Antibody Fv against a DUF4242 domain-containing protein: interface notebook

The residue that gives this site its character is an arginine on a target helix. It offers a positive charge and a long side chain that can be packed against, and the starting antibody uses both. The target is a DUF4242 domain-containing protein from a Chloroflexota bacterium, and the binder is an antibody Fv, with its heavy chain written HC and its light chain LC. All structures and binding outcomes in this document are computed predictions, not measured values.

Target sequence: MLFLVEASVDAANTAALDTLFDAFRRDAARAAGELVEVHVSRNLNRAYVVIEHTDGLGLEATLREQLTFESIDQVRLVGAELADVKAVRGEARFLVEWDFPPTLTMETYLARKKEKAPLYAQIPEVTFLRTYVREDMVKCLCFYDGPDSAAVCRARDIVGAPVHRLSELQGAPVNVG

Starting design: VH: QVQLQQSRAELARPGASVKMSCKASGYGFNKSIIQWVKQRPGQALEWIGYINLKLDIIKNNQKFKDKATLTADKSSSTAYMQLSSLTSDDSAVYYCARQDGLKEYWGQGTTLTVSS VL: DIVLTQSPAILSVTPGDSVSLSCRASQSIYEELHWYQQRSHESPRLLITYADILVSGIPSRFSGNGSGTDFTLNINSVETEDFGMYFCQQREELPLTFGGGTKLEIK

Co-folded model of the target and the binder:
Amino acid sequence: MLFLVEASVDAANTAALDTLFDAFRRDAARAAGELVEVHVSRNLNRAYVVIEHTDGLGLEATLREQLTFESIDQVRLVGAELADVKAVRGEARFLVEWDFPPTLTMETYLARKKEKAPLYAQIPEVTFLRTYVREDMVKCLCFYDGPDSAAVCRARDIVGAPVHRLSELQGAPVNVG
Amino acid sequence: QVQLQQSRAELARPGASVKMSCKASGYGFNKSIIQWVKQRPGQALEWIGYINLKLDIIKNNQKFKDKATLTADKSSSTAYMQLSSLTSDDSAVYYCARQDGLKEYWGQGTTLTVSS
Amino acid sequence: DIVLTQSPAILSVTPGDSVSLSCRASQSIYEELHWYQQRSHESPRLLITYADILVSGIPSRFSGNGSGTDFTLNINSVETEDFGMYFCQQREELPLTFGGGTKLEIK
């Protein structure tokens, strides 16, 4: 199972970010989980941490013993294999969040995504990398590479997917040990 | 194959209550959203509410908050709508609808007639 | 509540004509606009979902476009089975709402 942790951070303080990431890796392991990837939004001062865990039991309580964060939610990886994400040092330049409308189901989301995915060929300078979808259908997090945020917005328009928040991600290393 | 079978037409007196059913066939009822819609003769469709069976969430249009009660029985794959304190304004066809990916399935409708 | 305004209210055409039906939202609903057909004495049928996705089994003469507040349903070469009512629905925000409909009738 995969879990998304979101925390407020000072994106300008890279030394504190490295310390935080090391703490997440250590405490995820203490909870019998594994750190998958970590990202920081420069413009939102927000960290996005993905942790793999067998069943989520005790995960939040263990992390909160020494870490402060706003939320932890179960997510599903879409558009990539987990093993490949773990092998990559979390390279992504942009994150788009879409807050889901009230009647969207996981099955409908996946079908909509499959229908629209070929349209990315119309904007080859933008690369769709992967998505995390909250299992409670509150929102999704879509990761991209591309030349700038305007190109990512055009890609979202082409595939017919909303942009509620767009983040430029720092090149923070994901140390998957 | 998904089909929705709605209960028979109802004739009721003002002030009474009725409970309509919407029975689903096929797979995936427990992961679906069941919506209910009202249509008076010659008029547009009006959304009453939905049940999200995967997340156990029920939402009603505020207009129908005290009029319609939505429930479901997962073991029989049946959704229910109870209409209370009936008036002539409740005379309509009531539809249930189910999402299945990018498709949507509609019941045949249940006609309710409220007359004194 | 998000109001959907459909125009025209009535559209009289001859089979073989191509037509466009309009749906305008009172605020942005992104791509969360769905098109229904309702023939006389029938349940509604979903034609187009998410503004421009043709539902499996719906004839390719139907298409949709638009985003934000302005949406269009297109019918290329209307056939006799296409006459009836057409509704749009938004699913961006509760309560879910429908437009008032466009009646497509034979001239």
């Amino acid at each position: 199972m995969l879990f998304l942790v979101e925390a407020s951070v000072d994106a300008a303080n890279t030394a504190a970010l490295d310390t935080l990431f090391d703490a997440f890796r250590r405490d995820a392991a203490r909870a019998a989980g594994e750190l998958v990837e970590v990202h920081v939004s420069r413009n939102l001062n927000r960290a996005y941490v993905v942790i793999e865990h067998t069943d989520g039991l005790g995960l939040e309580a263990t992390l909160r013993e020494q870490l402060t964060f706003e939320s932890i939610d179960q997510v599903r990886l879409v558009g990539a294999e987990l093993a490949d994400v773990k092998a990559v040092r979390g390279e992504a330049r942009f994150l788009v969040e879409w807050d889901f409308p009230p009647t969207l189901t996981m099955e409908t989301y996946l079908a909509r995504k499959k229908e629209k995915a070929p349209l990315y060929a119309q904007i080859p300078e933008v690369t769709f990398l992967r998505t995390y979808v909250r299992e409670d259908m509150v929102k999704c997090l879509c990761f991209y590479d591309g030349p700038d945020s305007a190109a990512v917005c055009r890609a979202r328009d082409i595939v017919g997917a909303p942009v509620h928040r767009l983040s430029e991600l720092q090149g923070a290393p994901v140390n998957v040990g | 194959q998904v089909q929705l079978q709605q209960s028979r037409a109802e004739l009721a007196r003002p002030g009474a209550s009725v409970k309509m059913s919407c029975k689903a066939s096929g797979y995936g009822f427990n992961k679906s959203i069941i919506q209910w819609v009202k249509q008076r003769p010659g008029q547009a469709l009006e959304w009453i509410g939905y049940i999200n069976l995967k997340l156990d969430i029920i939402k009603n249009n505020q207009k129908f908050k005290d009029k319609a009660t939505l429930t479901a029985d997962k073991s029989s794959s049946t959704a229910y709508m109870q209409l209370s304190s009936l008036t002539s304004d409740d005379s309509a066809v009531y539809y249930c609808a189910r999402q299945d990916g990018l498709k949507e399935y509609w019941g045949q409708g249940t006609t309710l007639t409220v007359s004194s | 509540d998000i109001v959907l305004t459909q125009s025209p209210a009535i559209l009289s055409v001859t089979p073989g004509d191509s037509v466009s039906l309009s749906c305008r939202a009172s605020q942005s609903i992104y791509e969360e606009l769905h098109w229904y057909q309702q023939r006389s004495h029938e349940s509604p049928r979903l034609l187009i979902t998410y503004a421009d996705i043709l539902v499996s089994g719906i004839p390719s003469r139907f298409s949709g476009n638009g985003s934000g507040t302005d949406f269009t349903l297109n019918i290329n070469s209307v056939e006799t089975e296409d006459f009836g009512m057409y509704f749009c629905q938004q699913r961006e925000e509760l309560p879910l709402t429908f437009g008032g409909g466009t009646k497509l009738e034979i001239k």

Numbering runs sequentially along each chain as shown, not by an antibody scheme.

The arginine is target Arg112. In the starting model, LC Glu32 forms a salt bridge with it, while HC Leu102 and LC Tyr50 pack against it. On the same helix, LC Asp52 pairs with target Lys116, and LC Ile53 packs on target Glu115 and Lys116. Beside the helix runs a target loop, Pro101 to Thr105, covered by HC Ile33, HC Tyr50, LC Leu94 and LC Leu96. At the edges, LC Tyr30 meets target Pro162 and His164, and HC Leu55 rests on target Asp136. This is the first working design. Each trial is compared with the working design of its moment, which is replaced only when a trial is superior.

1. Trial 1 is LC Leu96His, and it is far inferior by the score. Residue 96 sits in CDR-L3, where the leucine packs on target Thr103. With histidine the model finds no placement it trusts, so the new contacts can't be read. A likely reason is that histidine is more polar than leucine and differently shaped, and so a poorer filler for a packed spot. The working design stays as it is.

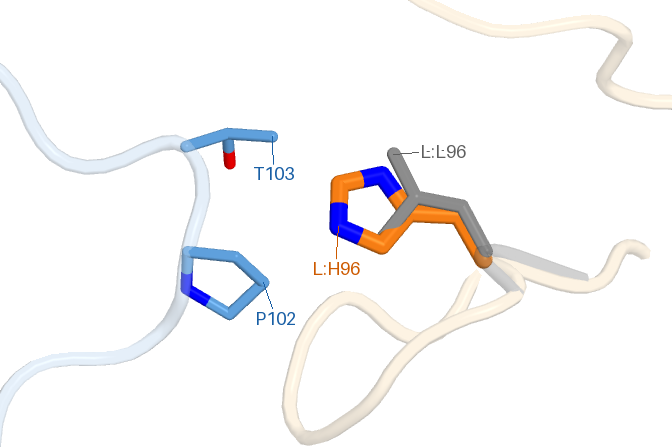
LC Leu96His beside target Pro102 and Thr103, laid onto the earlier design's pose, with the old side chain gray, the new one orange and the target's residues blue. Throughout, dashed lines are the polar contacts of just the one model drawn; the text goes by what most predictions agree on, which may be fewer bonds.

2. Trial 2 makes a single mutation in CDR-H3, HC Leu102Val. By the score it is far inferior to the working design. The leucine packs on target Ala111 and Arg112, on the helix. The modelled complex with valine is too uncertain to show what replaces that packing. Valine is also hydrophobic but shorter, so lost reach is the probable cause. The leucine is kept.

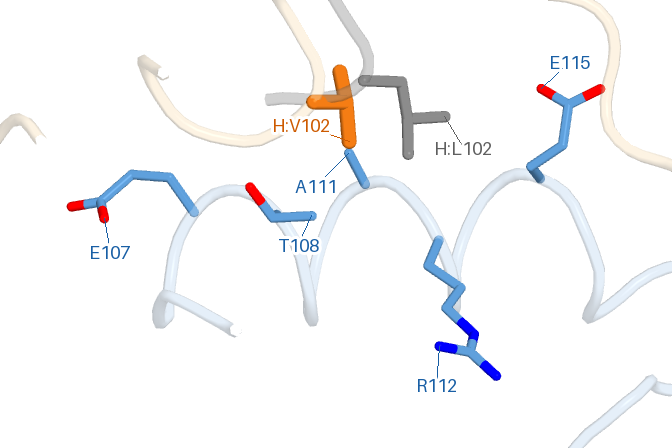
HC Leu102Val near target Glu107, Thr108, Ala111, Arg112 and Glu115, laid onto the earlier design's pose.

3. Trial 3 combines HC Gly101Leu + LC Ile53Asn + LC Glu92Pro, and the set is far inferior by the score. In the working design, the backbone of HC Gly101 (CDR-H3) hydrogen-bonds to target Thr108, LC Ile53 (CDR-L2) packs on target Glu115 and Lys116, and LC Glu92 (CDR-L3) only grazes target Pro101, Pro102 and His164. None of the three replacements has a trustworthy position in the new model. Asparagine is smaller and more polar than isoleucine, which may cost packing, but the trial can't divide the blame. The working design is unchanged.

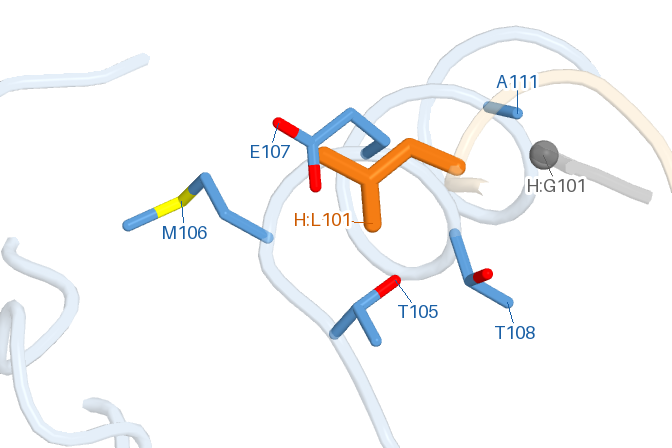
HC Gly101Leu near target Thr105, Met106, Glu107, Thr108 and Ala111, laid onto the earlier design's pose.

4. Trial 4 brings together HC Tyr50Asn + LC Ile53His + LC Arg91Ile. The result is far inferior by the score. HC Tyr50, in CDR-H2, does two jobs: its side chain hydrogen-bonds to the backbone of target Pro102, and it packs on target Thr103. LC Ile53 again gives up its place over target Glu115 and Lys116, while LC Arg91 (CDR-L3) has only slight contact with target Pro101, Pro102 and Thr103. The model commits to no arrangement for the new residues. Asparagine lacks tyrosine's aromatic ring, a plausible part of the loss, though the three mutations can't be separated. Nothing is carried forward.

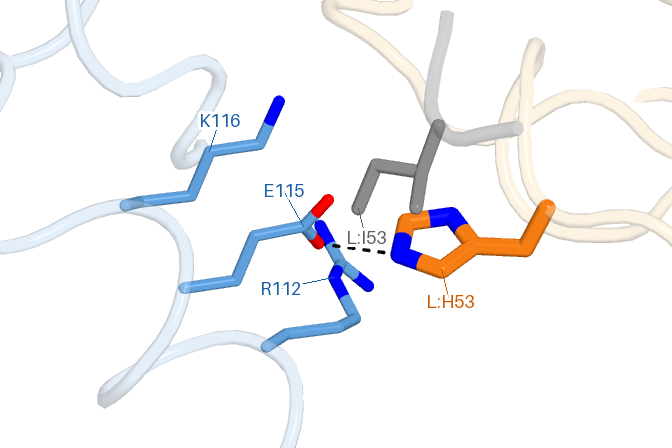
LC Ile53His near target Arg112, Glu115 and Lys116.

5. Trial 5 pairs HC Glu104Arg + LC Glu92Leu, and is far inferior by the score. The size of the fall is hard to account for. HC Glu104, in CDR-H3, has no steady contact with the target, and LC Glu92 makes only light contact with target Pro101, Pro102 and His164. The variant's pose is unreliable, so it offers no new contacts to compare. The contacts don't explain this result, and neither mutation can be singled out. The working design remains.

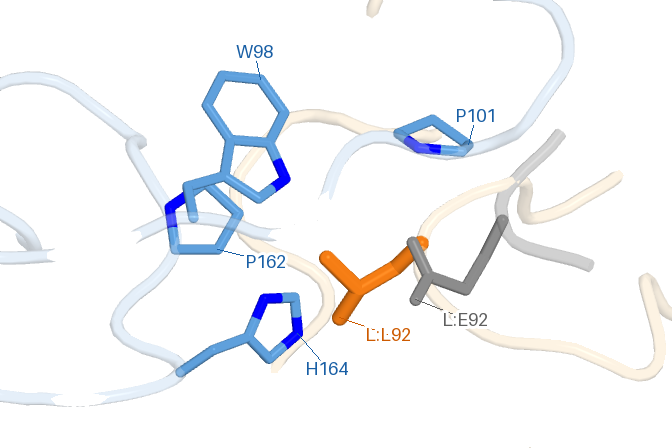
LC Glu92Leu near target Trp98, Pro101, Pro162 and His164.

6. Trial 6 tests HC Tyr50Lys + LC Arg91Lys; by the score, it too is far inferior. The tyrosine's hydrogen bond to the backbone of target Pro102 and its packing on target Thr103 are again at stake, while LC Arg91 starts with little to lose. No dependable pose emerges. Lysine is long and can hydrogen-bond, but it has no aromatic ring to lay against the loop, which may be what is missed. Because LC Arg91 changes as well, that stays an inference. The tyrosine and arginine are retained.

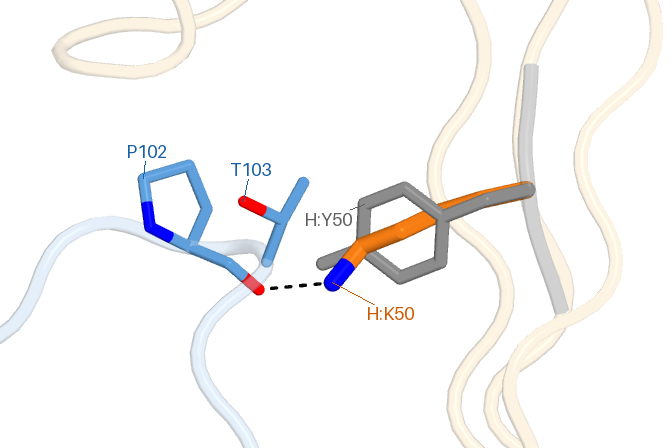
HC Tyr50Lys near target Pro102 and Thr103.

7. Trial 7 is LC Tyr30Val, a lone mutation in CDR-L1, and it is inferior by the score. Here the model does give a readable interface. Tyrosine packs on target Pro162 and His164 and hydrogen-bonds to His164; valine keeps only the packing on Pro162. The salt bridge between LC Glu32 and target Arg112 also disappears from the model. Valine is smaller and has no hydroxyl, which fits the direct losses at His164. The tyrosine stays.

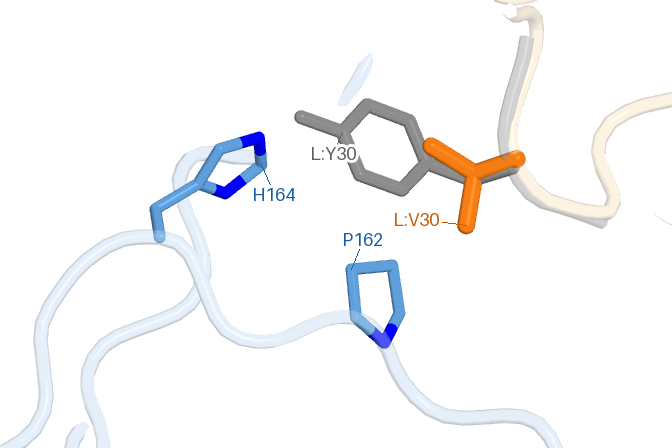
LC Tyr30Val near target Pro162 and His164.

8. Trial 8 joins LC Arg91Lys + LC Leu96Phe, both in CDR-L3, and is inferior by the score. Phenylalanine packs on target Pro102 as well as Thr103, so it touches more than leucine did. Lysine at 91 touches the loop as lightly as arginine. Elsewhere, the side chain of HC Gln99 gains a hydrogen bond to the backbone of target Thr103, HC Tyr50 loses its bond to the backbone of target Pro102, and HC Lys54 no longer sits near the like-charged target Arg76. The larger phenylalanine may disturb its neighbors, with the lost tyrosine bond as one sign, but the two mutations are not separated. Neither is adopted.

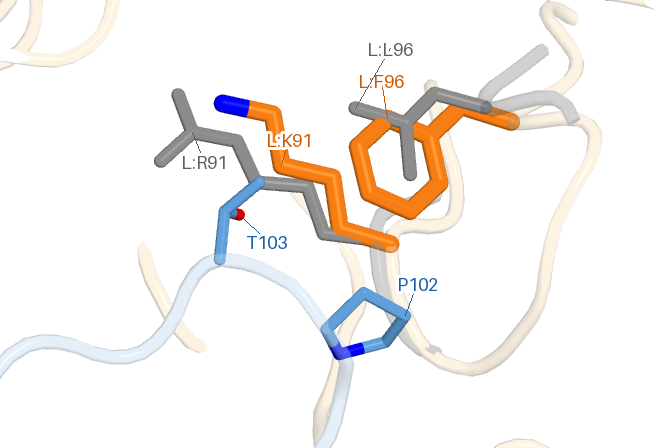
LC Leu96Phe and LC Arg91Lys near target Pro102 and Thr103.

9. Trial 9 is HC Gly101Lys, and it is superior by the score. The backbone hydrogen bond from residue 101 to target Thr108 survives the change. What is new is a side chain where glycine has none, and it packs on target Glu107 and Ala111. The probable benefit is this added contact, with lysine's positive charge well suited to a neighboring glutamate. With only one mutation made, the predicted gain belongs to it. HC Lys101 enters the working design.

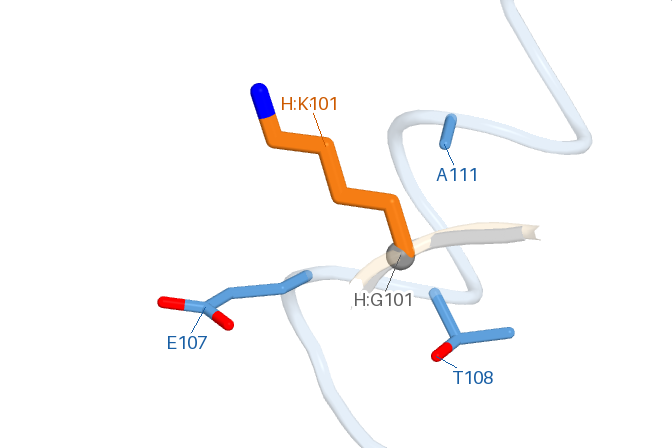
HC Gly101Lys near target Glu107, Thr108 and Ala111.

10. Trial 10 makes three mutations, HC Gln99Met + LC Tyr30Asn + LC Tyr50Ala, and is far inferior by the score. HC Gln99 lies lightly against target Thr103, Thr105 and Thr108. LC Tyr30 holds target Pro162 and His164, and LC Tyr50 (CDR-L2) packs on target Thr108 and Arg112. The model can't place the replacements with confidence. Two aromatic side chains give way to much smaller ones, so lost contact area is a reasonable suspicion, though no single mutation can be blamed. The design with HC Lys101 stands.

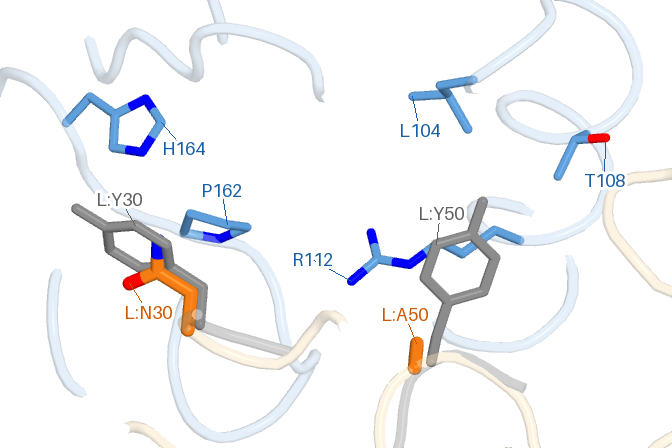
LC Tyr30Asn and LC Tyr50Ala near target Leu104, Thr108, Arg112, Pro162 and His164, laid onto the earlier design's pose.

11. Trial 11 carries HC Lys101Arg + LC Tyr30Lys + LC Glu92Gly. It is far inferior by the score. HC Lys101 packs on target Glu107 and Ala111 and keeps its backbone bond to target Thr108; arginine preserves the charge, so charge alone offers no reason for the fall. LC Tyr30 again loses its aromatic ring, a more natural suspect given its contacts with target Pro162 and His164. Still, the predicted pose is too unsure to confirm this, and LC Glu92 changes too. The working design is untouched.

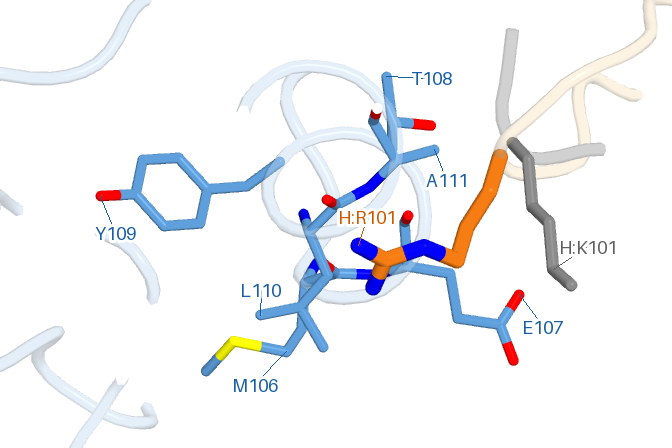
HC Lys101Arg near target Met106, Glu107, Thr108, Tyr109, Leu110 and Ala111, laid onto the earlier design's pose.

12. Trial 12 is LC Arg91Met, which comes out level with the working design by the score. The arginine merely skims target Pro101, Pro102 and Thr103, whereas methionine packs properly on Thr103. That firmer contact brings no predicted advantage. One possible reason is that threonine is partly polar and gains little from a purely hydrophobic partner. The arginine is kept.

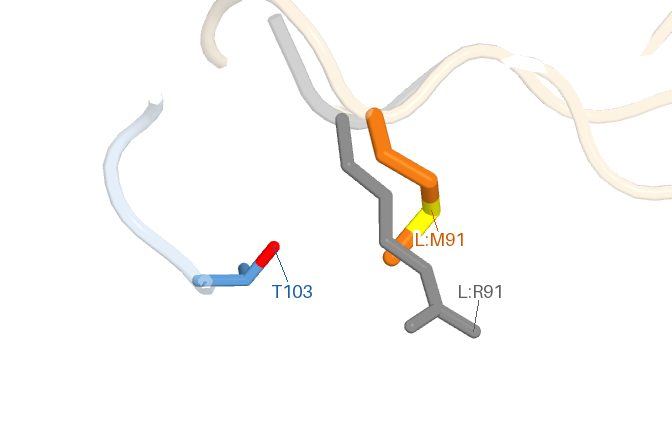
LC Arg91Met near target Thr103.

13. Trial 13 is LC Glu31Gln, in CDR-L1, and by the score there is nothing to choose between it and the working design. Glutamate and glutamine both pack on target Gly160. The two are nearly the same size, and glycine has no side chain to respond to the lost charge, which suits so even a result. The glutamate remains.

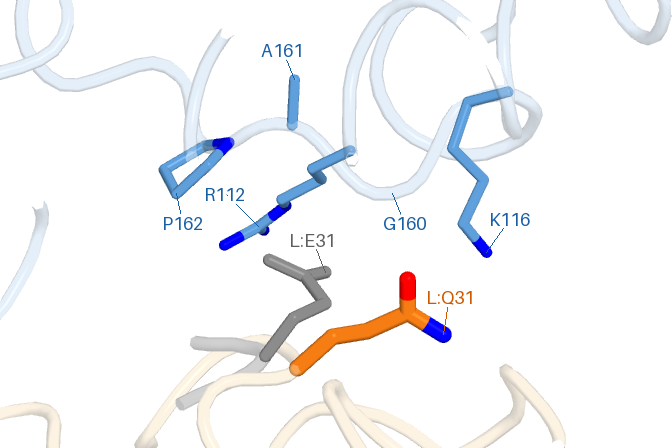
LC Glu31Gln near target Arg112, Lys116, Gly160, Ala161 and Pro162.

14. Trial 14 pairs HC Leu55Arg + LC Glu31Gln, and is superior by the score. In CDR-H2, leucine packs on target Asp136; arginine keeps that packing and its side chain adds a hydrogen bond to the backbone of Asp136. LC Gln31 still packs on target Gly160 and now hydrogen-bonds to target Lys116. HC Lys54 no longer sits near target Arg76, but LC Tyr30 loses its packing on target His164. LC Glu31Gln made no difference alone, so the gain points toward the arginine, whose positive charge suits an aspartate, though a joint effect can't be excluded. Both mutations join the working design.

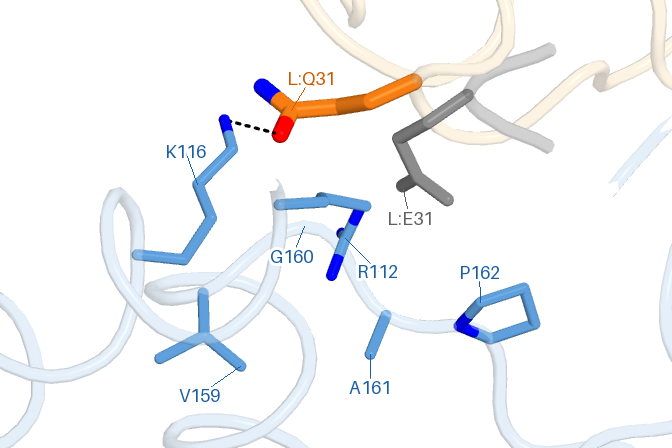
LC Glu31Gln near target Arg112, Lys116, Val159, Gly160, Ala161 and Pro162.

15. Trial 15 combines HC Lys101Pro + HC Glu104Arg + LC Arg91Glu, and is superior by the score. Proline still packs on target Glu107, but the backbone bond to target Thr108 is gone. HC Arg104, like the glutamate before it, has no steady target contact. LC Glu91 packs on target Thr103 and hydrogen-bonds to it, where arginine had only slight contact. HC Gln99 gains a side-chain bond to the backbone of Thr103, and LC Tyr30 regains its packing and hydrogen bond at target His164. Against this, HC Leu102 no longer packs on target Arg112, and LC Gln31 loses its bond to target Lys116. The new polar contacts at Thr103 may outweigh the losses, but credit belongs to the set. All three mutations are carried forward.

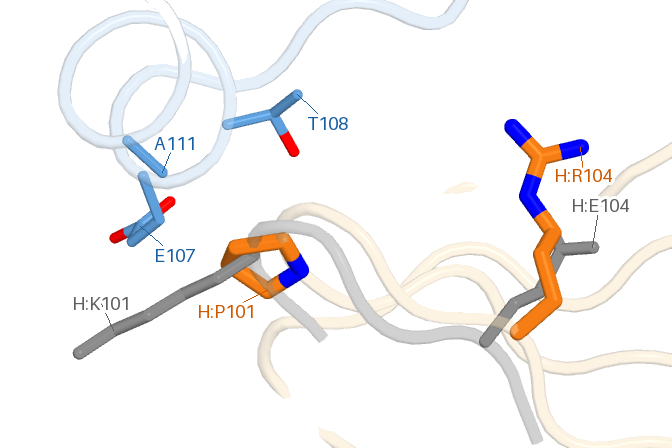
HC Lys101Pro and HC Glu104Arg near target Glu107, Thr108 and Ala111.

The design from trial 15 is the best overall, and far superior to the start by the score. It differs by HC Leu55Arg + HC Gly101Pro + HC Glu104Arg + LC Glu31Gln + LC Arg91Glu. The model is confident of its interface, in which HC Lys54 now forms a salt bridge with target Glu107.

Final design: VH: QVQLQQSRAELARPGASVKMSCKASGYGFNKSIIQWVKQRPGQALEWIGYINLKRDIIKNNQKFKDKATLTADKSSSTAYMQLSSLTSDDSAVYYCARQDPLKRYWGQGTTLTVSS VL: DIVLTQSPAILSVTPGDSVSLSCRASQSIYQELHWYQQRSHESPRLLITYADILVSGIPSRFSGNGSGTDFTLNINSVETEDFGMYFCQQEEELPLTFGGGTKLEIK

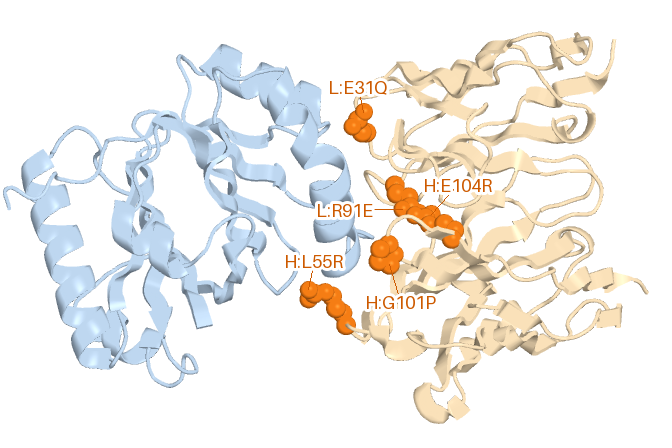
The whole final complex, with the target pale blue, the binder pale orange, and the side chains that differ from the start as orange spheres.

What this target wants from a binder, as far as the predictions favor anything, is a well-packed center with matched charges around it. On the helix, HC 102 favors leucine; even valine is far inferior. LC Glu32 and LC Asp52 supply negative charge to target Arg112 and Lys116; neither was varied, so their value is inferred from their contacts. LC Ile53 and LC Tyr50 cover the same helix, and polar or small replacements appear only in failing sets.

Along the target's proline-threonine loop, LC 96 favors leucine over histidine, and probably over phenylalanine. HC 50 seems to need tyrosine, for its ring and its bond to the loop backbone, though asparagine and lysine were tried only in company. LC 91 is more forgiving: methionine changes nothing, and glutamate belongs to a superior set, while lysine and isoleucine appear only in inferior ones. At the edge, LC 30 favors tyrosine for target Pro162 and His164; valine alone is inferior.

The clearest openings for improvement lie near target acids. HC 101 favors a side chain that packs on Glu107: lysine succeeds alone and proline within a set, but leucine and arginine fail in company, so not every side chain will do. HC 55 probably favors arginine beside Asp136. HC 104 and LC 92 give no clean lesson, since arginine at 104 appears in both a failing and a superior set, and every change at 92 came with others. The predictions advise against replacing the central leucines at HC 102 and LC 96, and, with less certainty where mutations came together, against removing the aromatic rings at HC 50, LC 30 and LC 50.